# Mutating a minibinder against a periplasmic transport protein

The target was the periplasmic component of an ABC-type phosphate/phosphonate transport system from Rhodobacterales.

Target sequence: MIAGLPMYDRPETAAANDRLWDLARSALQDCGIAAPDALARDIALWDLWLRDDLVLAQTCGLPYRWKLHDQVNLVGTPMHALDCPAGHYYSTIVAREDDPRADFSGATPAVNEARSQSGWSALLDWAEATGTTLAAPTLTGAHVYSAKAVAEARADLAAIDAVTWRMIRRWEPWARTLREVTHTSPTPALPYICARGVDAEVVYGAIEQAIIAMAEDDRALLGLTGITRLARSAYLDMPVPDPPNE

Starting binder sequence: NKLTEEEKKELIKEFSKKLDELKKKYPDDDLQQSKEVFEYLMEVSSKVNDVYLKELQKFAIENKVKLYMQQF

In silico complex, binder last:
């Protein structure tokens, strides 16, 4: 059995994630589900998500609706301390503080991943809704790398998962050189998943119980307020855009 | 992403040396190793594309370093 919570996992949050997992593991064991002693941090994201012995992972809404939806079970959706509907989040569009633009047509975006809801799909939706024509994007490999690319003028803006942006503001000193342009429209947050042979309803109950039992400081550090159920269609009805190579 | 095969080989050699140094510096501290690997990769991110950063992350895993910074 394997489990991993890689999406909001940085050195400053790792211990809080480990304590969350210890609580969830105890609840899973009480329900007769074998669970690993520790969160996996020595496996690539797609390899983790596609494990047939996966007890719990977190993924992105776009990978889920693009490919994972018929290969994994949807467990549930985290709730975050954000000003949006339960089980939703948004991206913060960031630019350099000294970039006074209100219209970003012609600007070069930094994009974390080709198949990112928060970094790509949300950016496209915002650009379309505002009539913004963006230049060819720079792919960076992570939200924090996208934010740094903007800070260093290697790109002009980036759409950053709002939970991740809060962590960047808190722990990256150079983030003070960035400003928030706007928020994208809220969409379903990063879903929890398990392997098809694992009982998703039992896993949901274990994670719900673990979040309730967490120390308040750990919940606040992770920006995690609970878990909720969104319909599979809440994810699947969203579009799958072409990757940002164009 | 205009790295030649020779430039890729040199970067991997530098990264491998960095990983070995971190393991010696922090033999019992996986979190500190991972934090310094993250900082190194963030510096390198100005010179390479996302595809090659993924290859470097995979290389770190193959060399027994945990990854804490794989988020979207």
């Amino acid at each position: 059995m394997i489990a991993g919570l890689p999406m909001y996992d940085r050195p400053e949050t790792a211990a809080a994630n480990d304590r969350l997992w210890d609580l969830a593991r105890s609840a899973l064991q009480d329900c007769g589900i074998a669970a690993p002693d520790a969160l996996a941090r020595d496996i690539a994201l797609w390899d983790l998500w596609l494990r047939d012995d996966l007890v719990l992972a977190q993924t992105c809404g776009l990978p889920y609706r693009w490919k994972l939806h018929d290969q994994v079970n949807l467990v549930g959706t985290p709730m975050h301390a954000l000003d949006c509907p339960a089980g939703h989040y948004y991206s913060t569009i960031v630019a350099r503080e000294d970039d006074p633009r209100a219209d970003f047509s012609g600007a070069t975006p930094a994009v974390n991943e080709a198949r990112s809801q928060s970094g790509w799909s949300a950016l496209l939706d915002w650009a379309e809704a505002t009539g913004t024509t963006l230049a060819a994007p720079t792919l960076t490999g992570a939200h924090v790398y996208s934010a740094k690319a903007v800070a260093e003028a290697r790109a002009d803006l980036a759409a950053i998962d709002a939970v991740t942006w809060r962590m960047i503001r808190r722990w990256e000193p150079w983030a003070r050189t960035l400003r928030e342009v706007t928020h994208t429209s809220p969409t379903p947050a990063l879903p929890y998943i398990c392997a098809r042979g694992v009982d998703a309803e039992v896993v949901y109950g274990a994670i719900e119980q673990a979040i309730i039992a967490m120390a308040e400081d750990d919940r606040a550090l992770l920006g995690l307020t609970g878990i909720t159920r969104l319909a599979r269609s809440a994810y699947l009805d969203m579009p799958v855009p072409d990757p940002p190579n164009e | 992403n205009k790295l030649t095969e020779e430039e890729k080989k040199e970067l991997i050699k530098e990264f491998s040396k960095k990983l070995d140094e971190l393991k010696k510096k922090y033999p019992d501290d996986d979190l500190q190793q991972s934090k310094e690997v993250f900082e190194y990769l963030m510096e390198v991110s100005s010179k390479v594309n996302d595809v090659y950063l993924k290859e470097l992350q995979k290389f770190a895993i193959e060399n027994k370093v945990k990854l804490y910074m794989q988020q979207f």

All structures and binding effects here were computed from modelled interfaces, not measured.

## The binder's tail and helices

In this binder, L41M+L67G+M69E was predicted to reduce binding sharply. In the parent (the best design so far, here the starting one), Leu41 in helix 2 only grazed target Tyr145. In the binder's C-terminal tail, Leu67 shared a backbone hydrogen bond with target Arg41, and Met69 lay against target Arg10 and Pro11. The variant could not be placed reliably on the target. Glycine may have made the tail too flexible, but the blame could not be divided among the mutations.

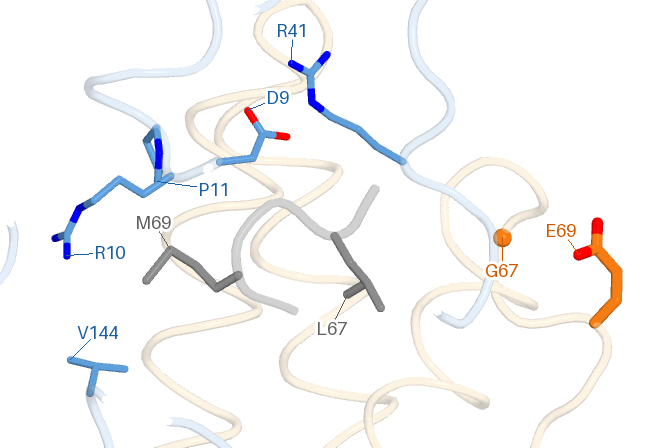
M69E and L67G, laid onto the parent's pose near target Asp9, Arg10, Pro11, Arg41 and Val144, with old side chains gray, new ones orange and target residues blue. Only one of the repeated predictions is pictured each time, with dashes for its possible hydrogen bonds; the text goes by what most predictions agree on, which may be fewer bonds.

The variant L41I gave a predicted loss of affinity. Isoleucine brushed target Tyr145 as lightly as leucine had, but binder Leu53 lost its packing against that ring. Moving the side chain's branch closer to the backbone may have disturbed the fit of its neighbors.

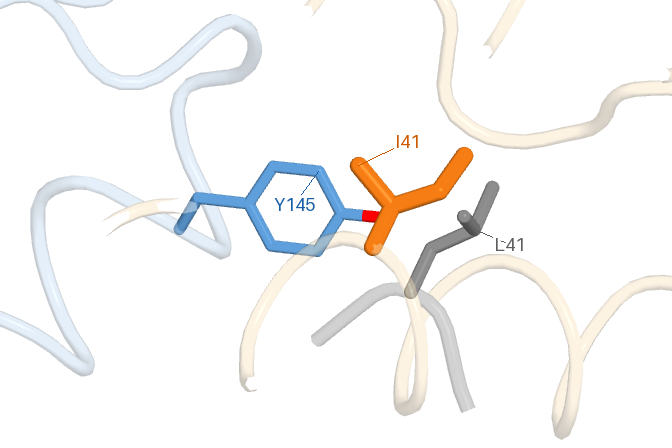
L41I beside target Tyr145.

After K24E, the computed affinity was about the same, and the parent was retained. Neither lysine nor glutamate at this helix 1 position made lasting contact with the target, which probably explains why even a charge reversal mattered so little.

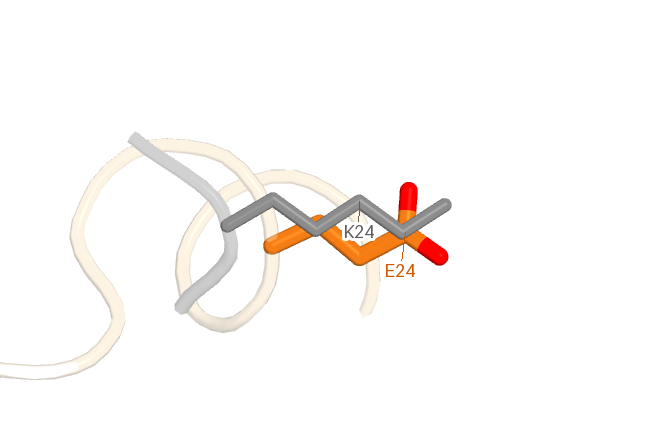
K24E, with no target residue near enough to be drawn.

S46D was predicted to be an improvement and was carried forward. Serine in binder helix 3 had rested against target Arg154, and aspartate did the same. A negative charge plausibly suited that positive neighbor, although no salt bridge appeared in this model. Nearby, binder Met42 gained a hydrogen bond from its backbone to target Lys148, along with packing against target Trp174.

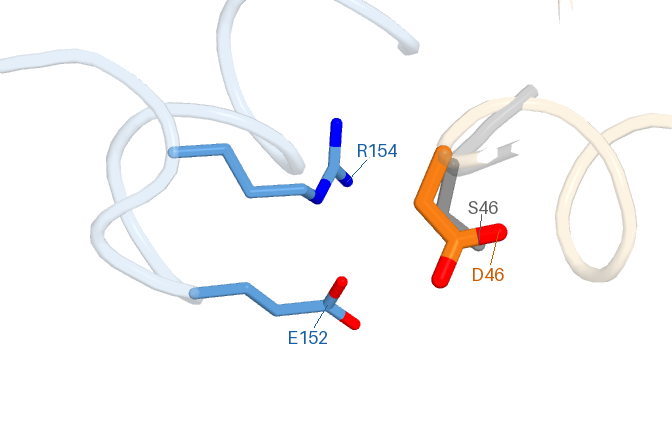
S46D with target Glu152 and Arg154.

Following D50R+I61S+Q71R, modelled binding fell far below that of the new parent. Arg50 kept the aspartate's contacts with target Leu139 and Thr140, reached target Gly141 and formed a salt bridge with target Glu113. Ser61 exchanged isoleucine's packing on target Asp42 and Ile43 for a hydrogen bond to the Asp42 backbone, while Arg71, like glutamine, lay against target Met7. Binder Leu31 and Lys66 lost touch with target Pro11 and Arg41, respectively. The culprit was unclear, but a new salt bridge did not guarantee a better interface.

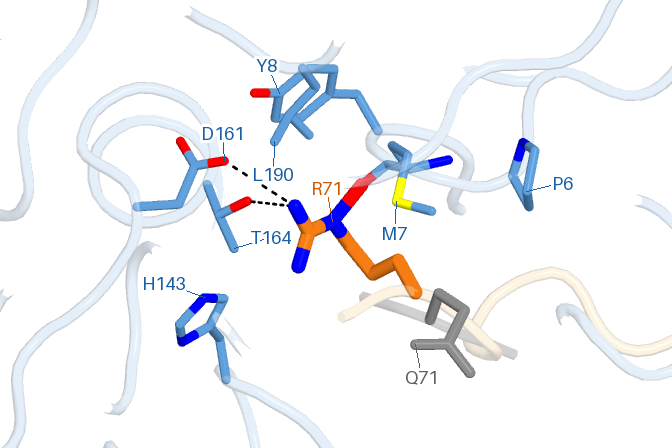
Q71R among target Pro6, Met7, Tyr8, His143, Asp161, Thr164 and Leu190.

## Helices 2 and 3 around target Tyr145

M42G was computed to be favorable, and the parent became M42G+S46D. Methionine in helix 2 had touched target Val144, Tyr145, Lys148 and Trp174. Glycine gave up that packing, and its backbone hydrogen bond moved from Lys148 to Tyr145. Binder Phe38 gained contact with target Ala142 and its own backbone bond to Tyr145, while binder Asp50 left target Thr140 and bonded to the backbone of target Ala114. Glycine usually destabilizes a helix, but here removing bulk may have let the helix settle closer to the target.

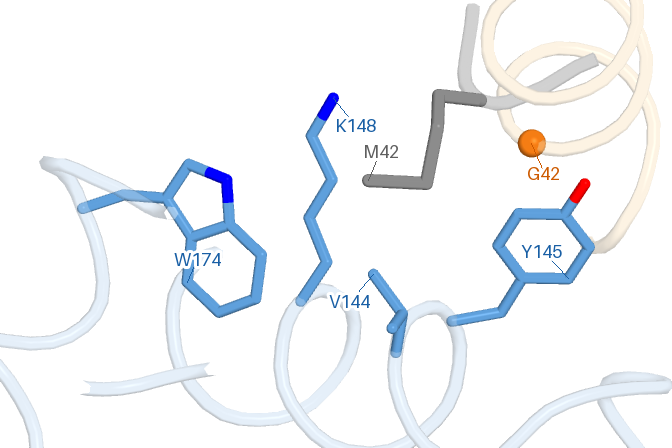
M42G with target Val144, Tyr145, Lys148 and Trp174.

In this parent, F38A greatly reduced predicted binding. The phenylalanine had covered target Ala142, Val144 and Tyr145, whereas alanine kept only the packing and backbone bond with Tyr145. The hydrogen bonds from binder Gly42 and Asp50 vanished, as did binder Leu53's contact with Tyr145, and Asp50 now sat near the like charge of target Glu113. In this setting the ring seemed to help seat both helices, and new contacts from binder Ser45 and Gln71 did not compensate.

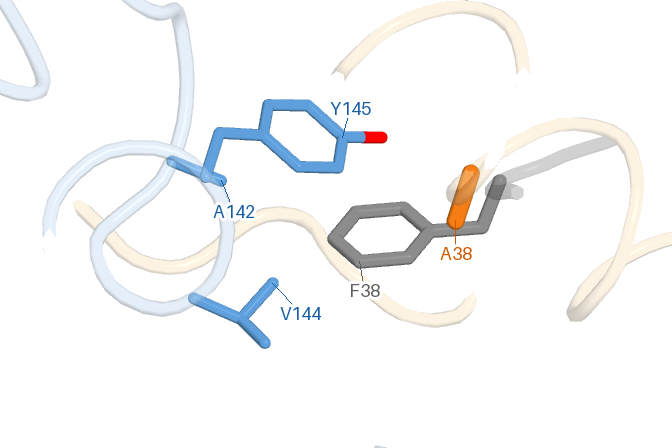
F38A facing target Ala142, Val144 and Tyr145.

The variant N49R brought a large loss of predicted affinity. Asparagine in helix 3 had scarcely reached target Leu139 and Glu246. Arginine bonded to the backbone of target Thr140 and lay against Tyr145, but it also approached the positive target Arg154. The binder shifted, losing the Gly42 and Asp50 hydrogen bonds and Phe38's contact with target Ala142. Repulsion or a poorer fit in the new pose may have outweighed the gains.

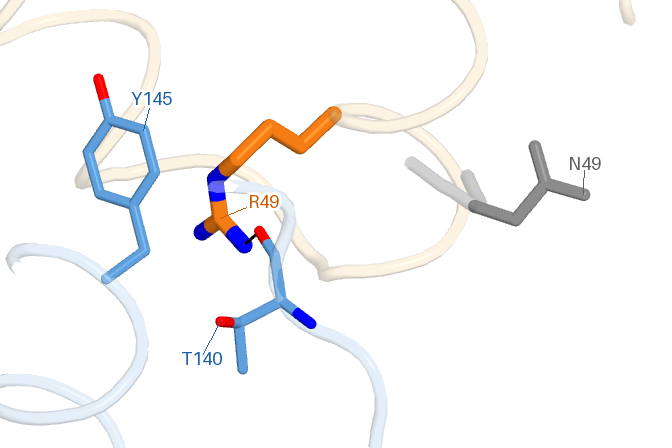
N49R near target Thr140 and Tyr145, with the parent laid onto the new pose.

After F38R+D50R+I61S, the expected affinity was much lower. Arg38 kept the contacts with target Tyr145 but not those with Ala142 and Val144, and it formed a salt bridge with target Glu172 while nearing the like-charged target Arg10. Arg50 paired with target Glu113 in place of aspartate's bond to Ala114, and Ser61 again bonded to the backbone of target Asp42. The pose moved, and binder Lys58 lost a salt bridge with target Asp47. No single mutation could be held responsible.

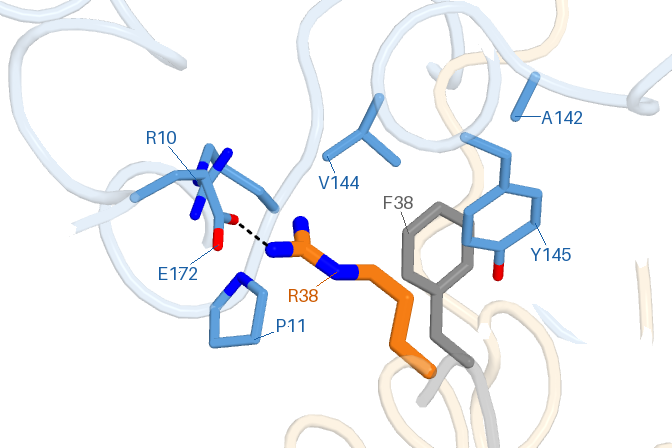
F38R among target Arg10, Pro11, Ala142, Val144, Tyr145 and Glu172.

D50R alone was predicted to be a major setback. Aspartate had touched target Glu113 and Leu139 and bonded to the Ala114 backbone. Arginine kept only the Leu139 contact, with no salt bridge this time. Binder Lys54 also came away from Glu113, and Gly42 lost its hydrogen bond. The long side chain seemed to fit poorly despite the nearby acid, and it may have contributed to the losses in both earlier combinations that contained it.

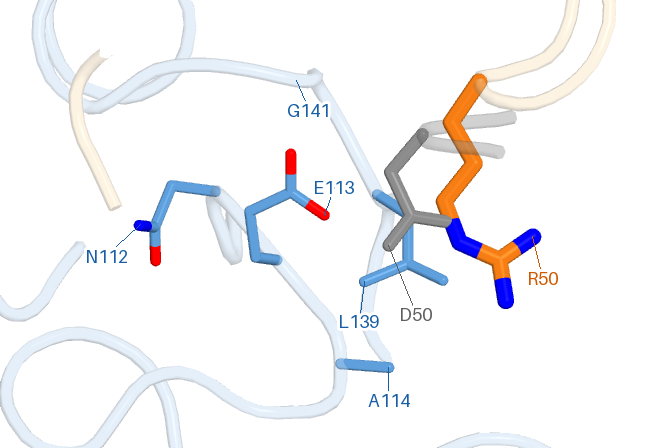
D50R with target Asn112, Glu113, Ala114, Leu139 and Gly141.

## The surface from target Pro11 to Tyr145

Following L31K, modelled binding was strongly reduced. Leucine in helix 2 had rested on target Pro11, and lysine touched both Pro11 and Ala14. Farther along the helix, however, Phe38 lost target Ala142 and Val144, and Gly42 lost its bond to target Tyr145. A charged side chain was probably a poor match for this small nonpolar patch.

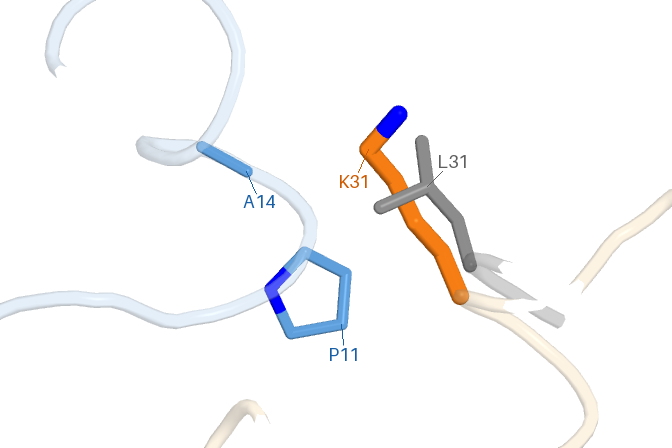
L31K beside target Pro11 and Ala14.

F38K+D50R+Y68F was computed to be highly unfavorable. It replaced the ring at position 38 with a charge, repeated the arginine at 50, and removed the hydroxyl from tail residue Tyr68, which had lain against target Arg10, Ala14 and Arg41. No dependable pose emerged. Because D50R was damaging by itself, the result said little about the tyrosine hydroxyl.

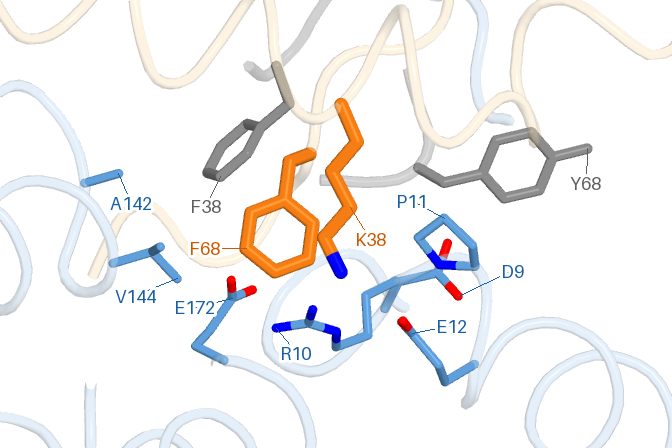
Y68F and F38K, laid onto the parent's pose near target Asp9, Arg10, Pro11, Glu12, Ala142, Val144 and Glu172.

In the same parent, L41F was predicted to weaken binding severely. Leu41 by now packed against target Tyr145, and so did phenylalanine, but the Gly42 and Asp50 hydrogen bonds were lost, together with Phe38's contact with target Ala142. Taken with L41I, this suggested that the position needed leucine's shape as well as its hydrophobicity.

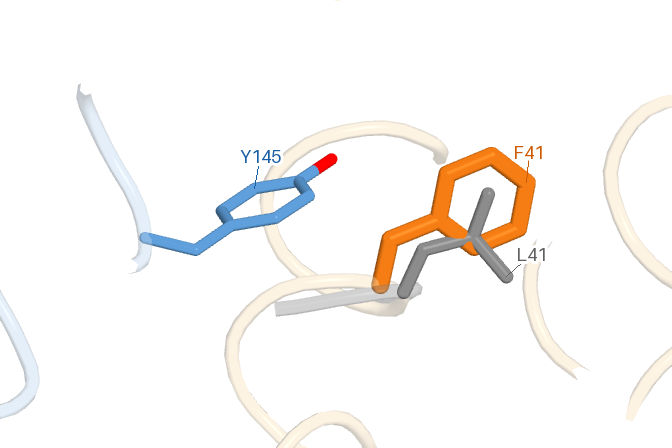
L41F beside target Tyr145.

## The tip of the tail and the helical face

The variant F72R showed a steep drop in predicted affinity. Phe72, the binder's last residue, had nestled among target Met7, Trp49, Cys60, Pro63 and Glu113, with its backbone bonded to target His143. With arginine there, the binder could not be positioned with any certainty. This largely nonpolar pocket probably accommodated a phenyl ring far better than a charged group.

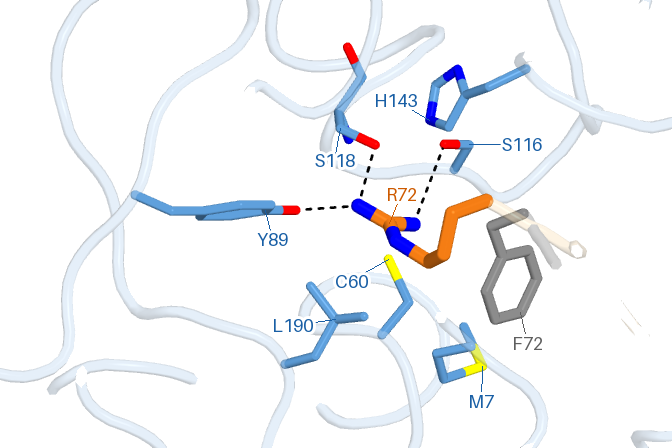
F72R among target Met7, Cys60, Tyr89, Ser116, Ser118, His143 and Leu190.

After Q71I, the computed affinity was far lower. Glutamine had rested on target Met7, whereas isoleucine lay against target Leu45 and bonded through its backbone to target Asn112. Binder Gln70 and Phe72 gained contacts, but the helices lost the Gly42 and Asp50 hydrogen bonds and Lys54's packing on target Glu113. The tail may have rearranged at their expense, though the contacts did not clearly explain so large a loss.

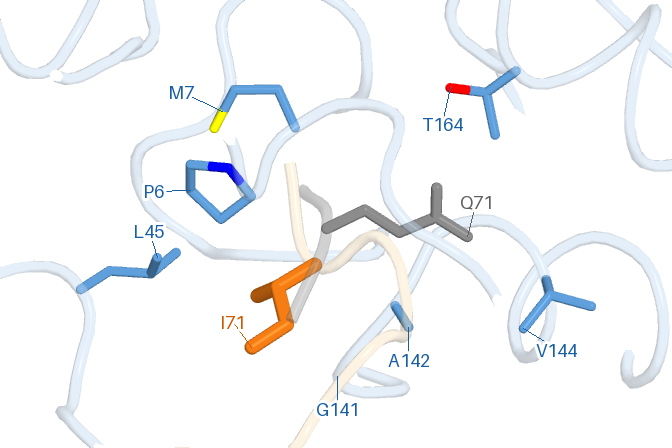
Q71I with target Pro6, Met7, Leu45, Gly141, Ala142, Val144 and Thr164.

L53W+Y68M+F72G was expected to be a serious setback. Trp53 kept leucine's contacts with target Gly141 and Tyr145, and Met68 kept tyrosine's partners while adding target Pro11. Gly72 merely skimmed target Met7, Ser116 and Ser118. Emptying the Phe72 pocket was the likeliest cause, although this variant did not isolate it.

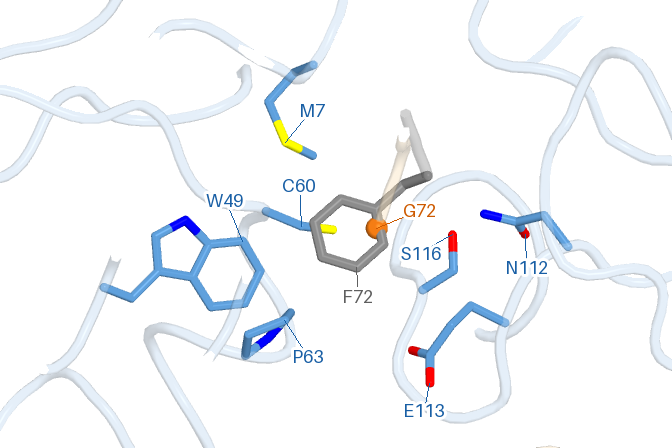
F72G with target Met7, Trp49, Cys60, Pro63, Asn112, Glu113 and Ser116.

Following F38A+N49R+I61S, predicted binding was enhanced, and all three mutations entered the parent. Ala38 gave up the ring's packing but kept the backbone bond to target Tyr145. Arg49 again bonded to the backbone of target Thr140 and lay against Tyr145, still near Arg154. Ser61 traded isoleucine's packing for a bond to the backbone of target Asp42.

The pose shifted, and Gly42's backbone bond switched from target Tyr145 to Lys148. Binder Gln57 reached target Ala44, Gln70 bonded to the backbone of target Met7, and Asp50 let go of target Ala114 and Leu139. F38A and N49R had each been very harmful alone, so the effects were not additive. Perhaps the smaller residues at 38 and 61 accommodated the pose that Arg49 encouraged, but the credit belonged to the combination.

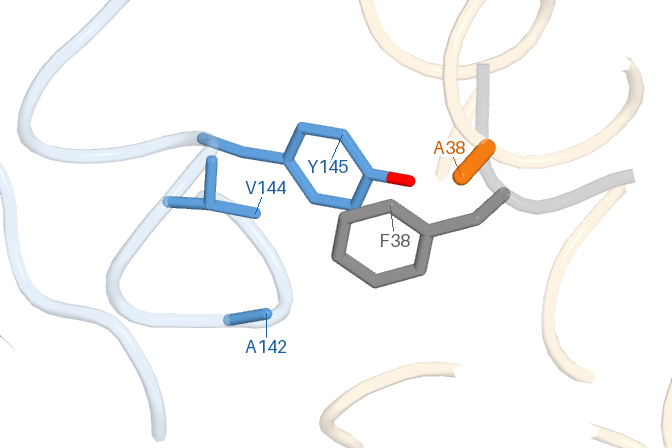
F38A near target Ala142, Val144 and Tyr145.

R49Y+L67W+F72Y was predicted to be strongly unfavorable, and it yielded no trustworthy pose. It removed the arginine bonded to target Thr140, enlarged the residue whose backbone paired with target Arg41, and added a hydroxyl to the ring enclosed by target Met7, Leu45, Cys60 and Pro63. Any of these could have done the damage.

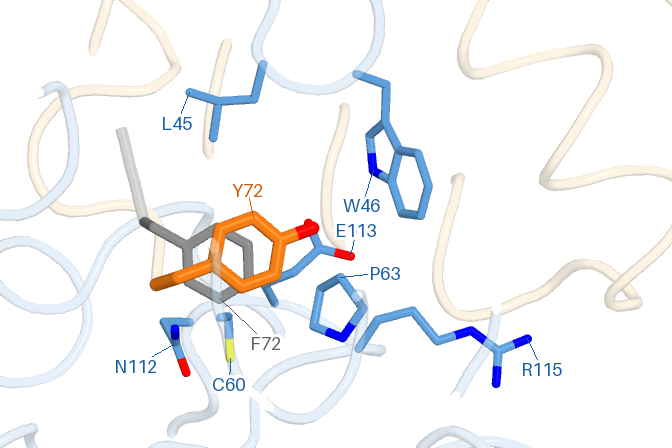
F72Y among target Leu45, Trp46, Cys60, Pro63, Asn112, Glu113 and Arg115.

## The whole interface

The best design carried F38A+M42G+S46D+N49R+I61S. It was predicted to bind far better than the starting design, and its interface was modelled with confidence.

Final binder sequence: NKLTEEEKKELIKEFSKKLDELKKKYPDDDLQQSKEVAEYLGEVSDKVRDVYLKELQKFASENKVKLYMQQF

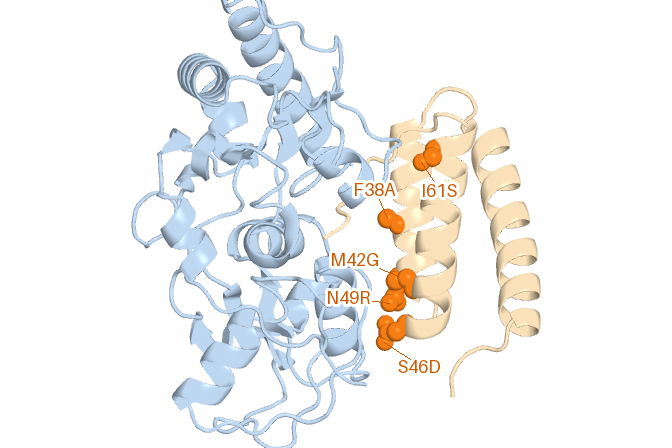
The final complex, with the target pale blue, the binder pale orange and side chains that differ from the start shown as orange spheres.

The predictions favored a binder that held this target with both its tail and its helices. In the tail, Phe72 filled the pocket around target Met7, Leu45, Cys60 and Pro63, and every variant that replaced it fared much worse. Gln70 hydrogen-bonded to target Met7, Asp9 and Thr164, Tyr68 covered target Pro11, Ala14 and Arg41, and the Leu67 backbone paired with that same arginine. At position 71, glutamine was preferred to isoleucine.

On the helices, the predictions favored leucine at 31 against target Pro11, leucine at 41 against target Tyr145, glycine at 42, and aspartate at 46, which ended in a salt bridge with target Arg154. A small Ala38, a long, hydrogen-bonding Arg49 and a polar Ser61 were favored as a set. The changes to avoid were a positive side chain at 31, 50 or 72, isoleucine or phenylalanine at 41, and either F38A or N49R on its own.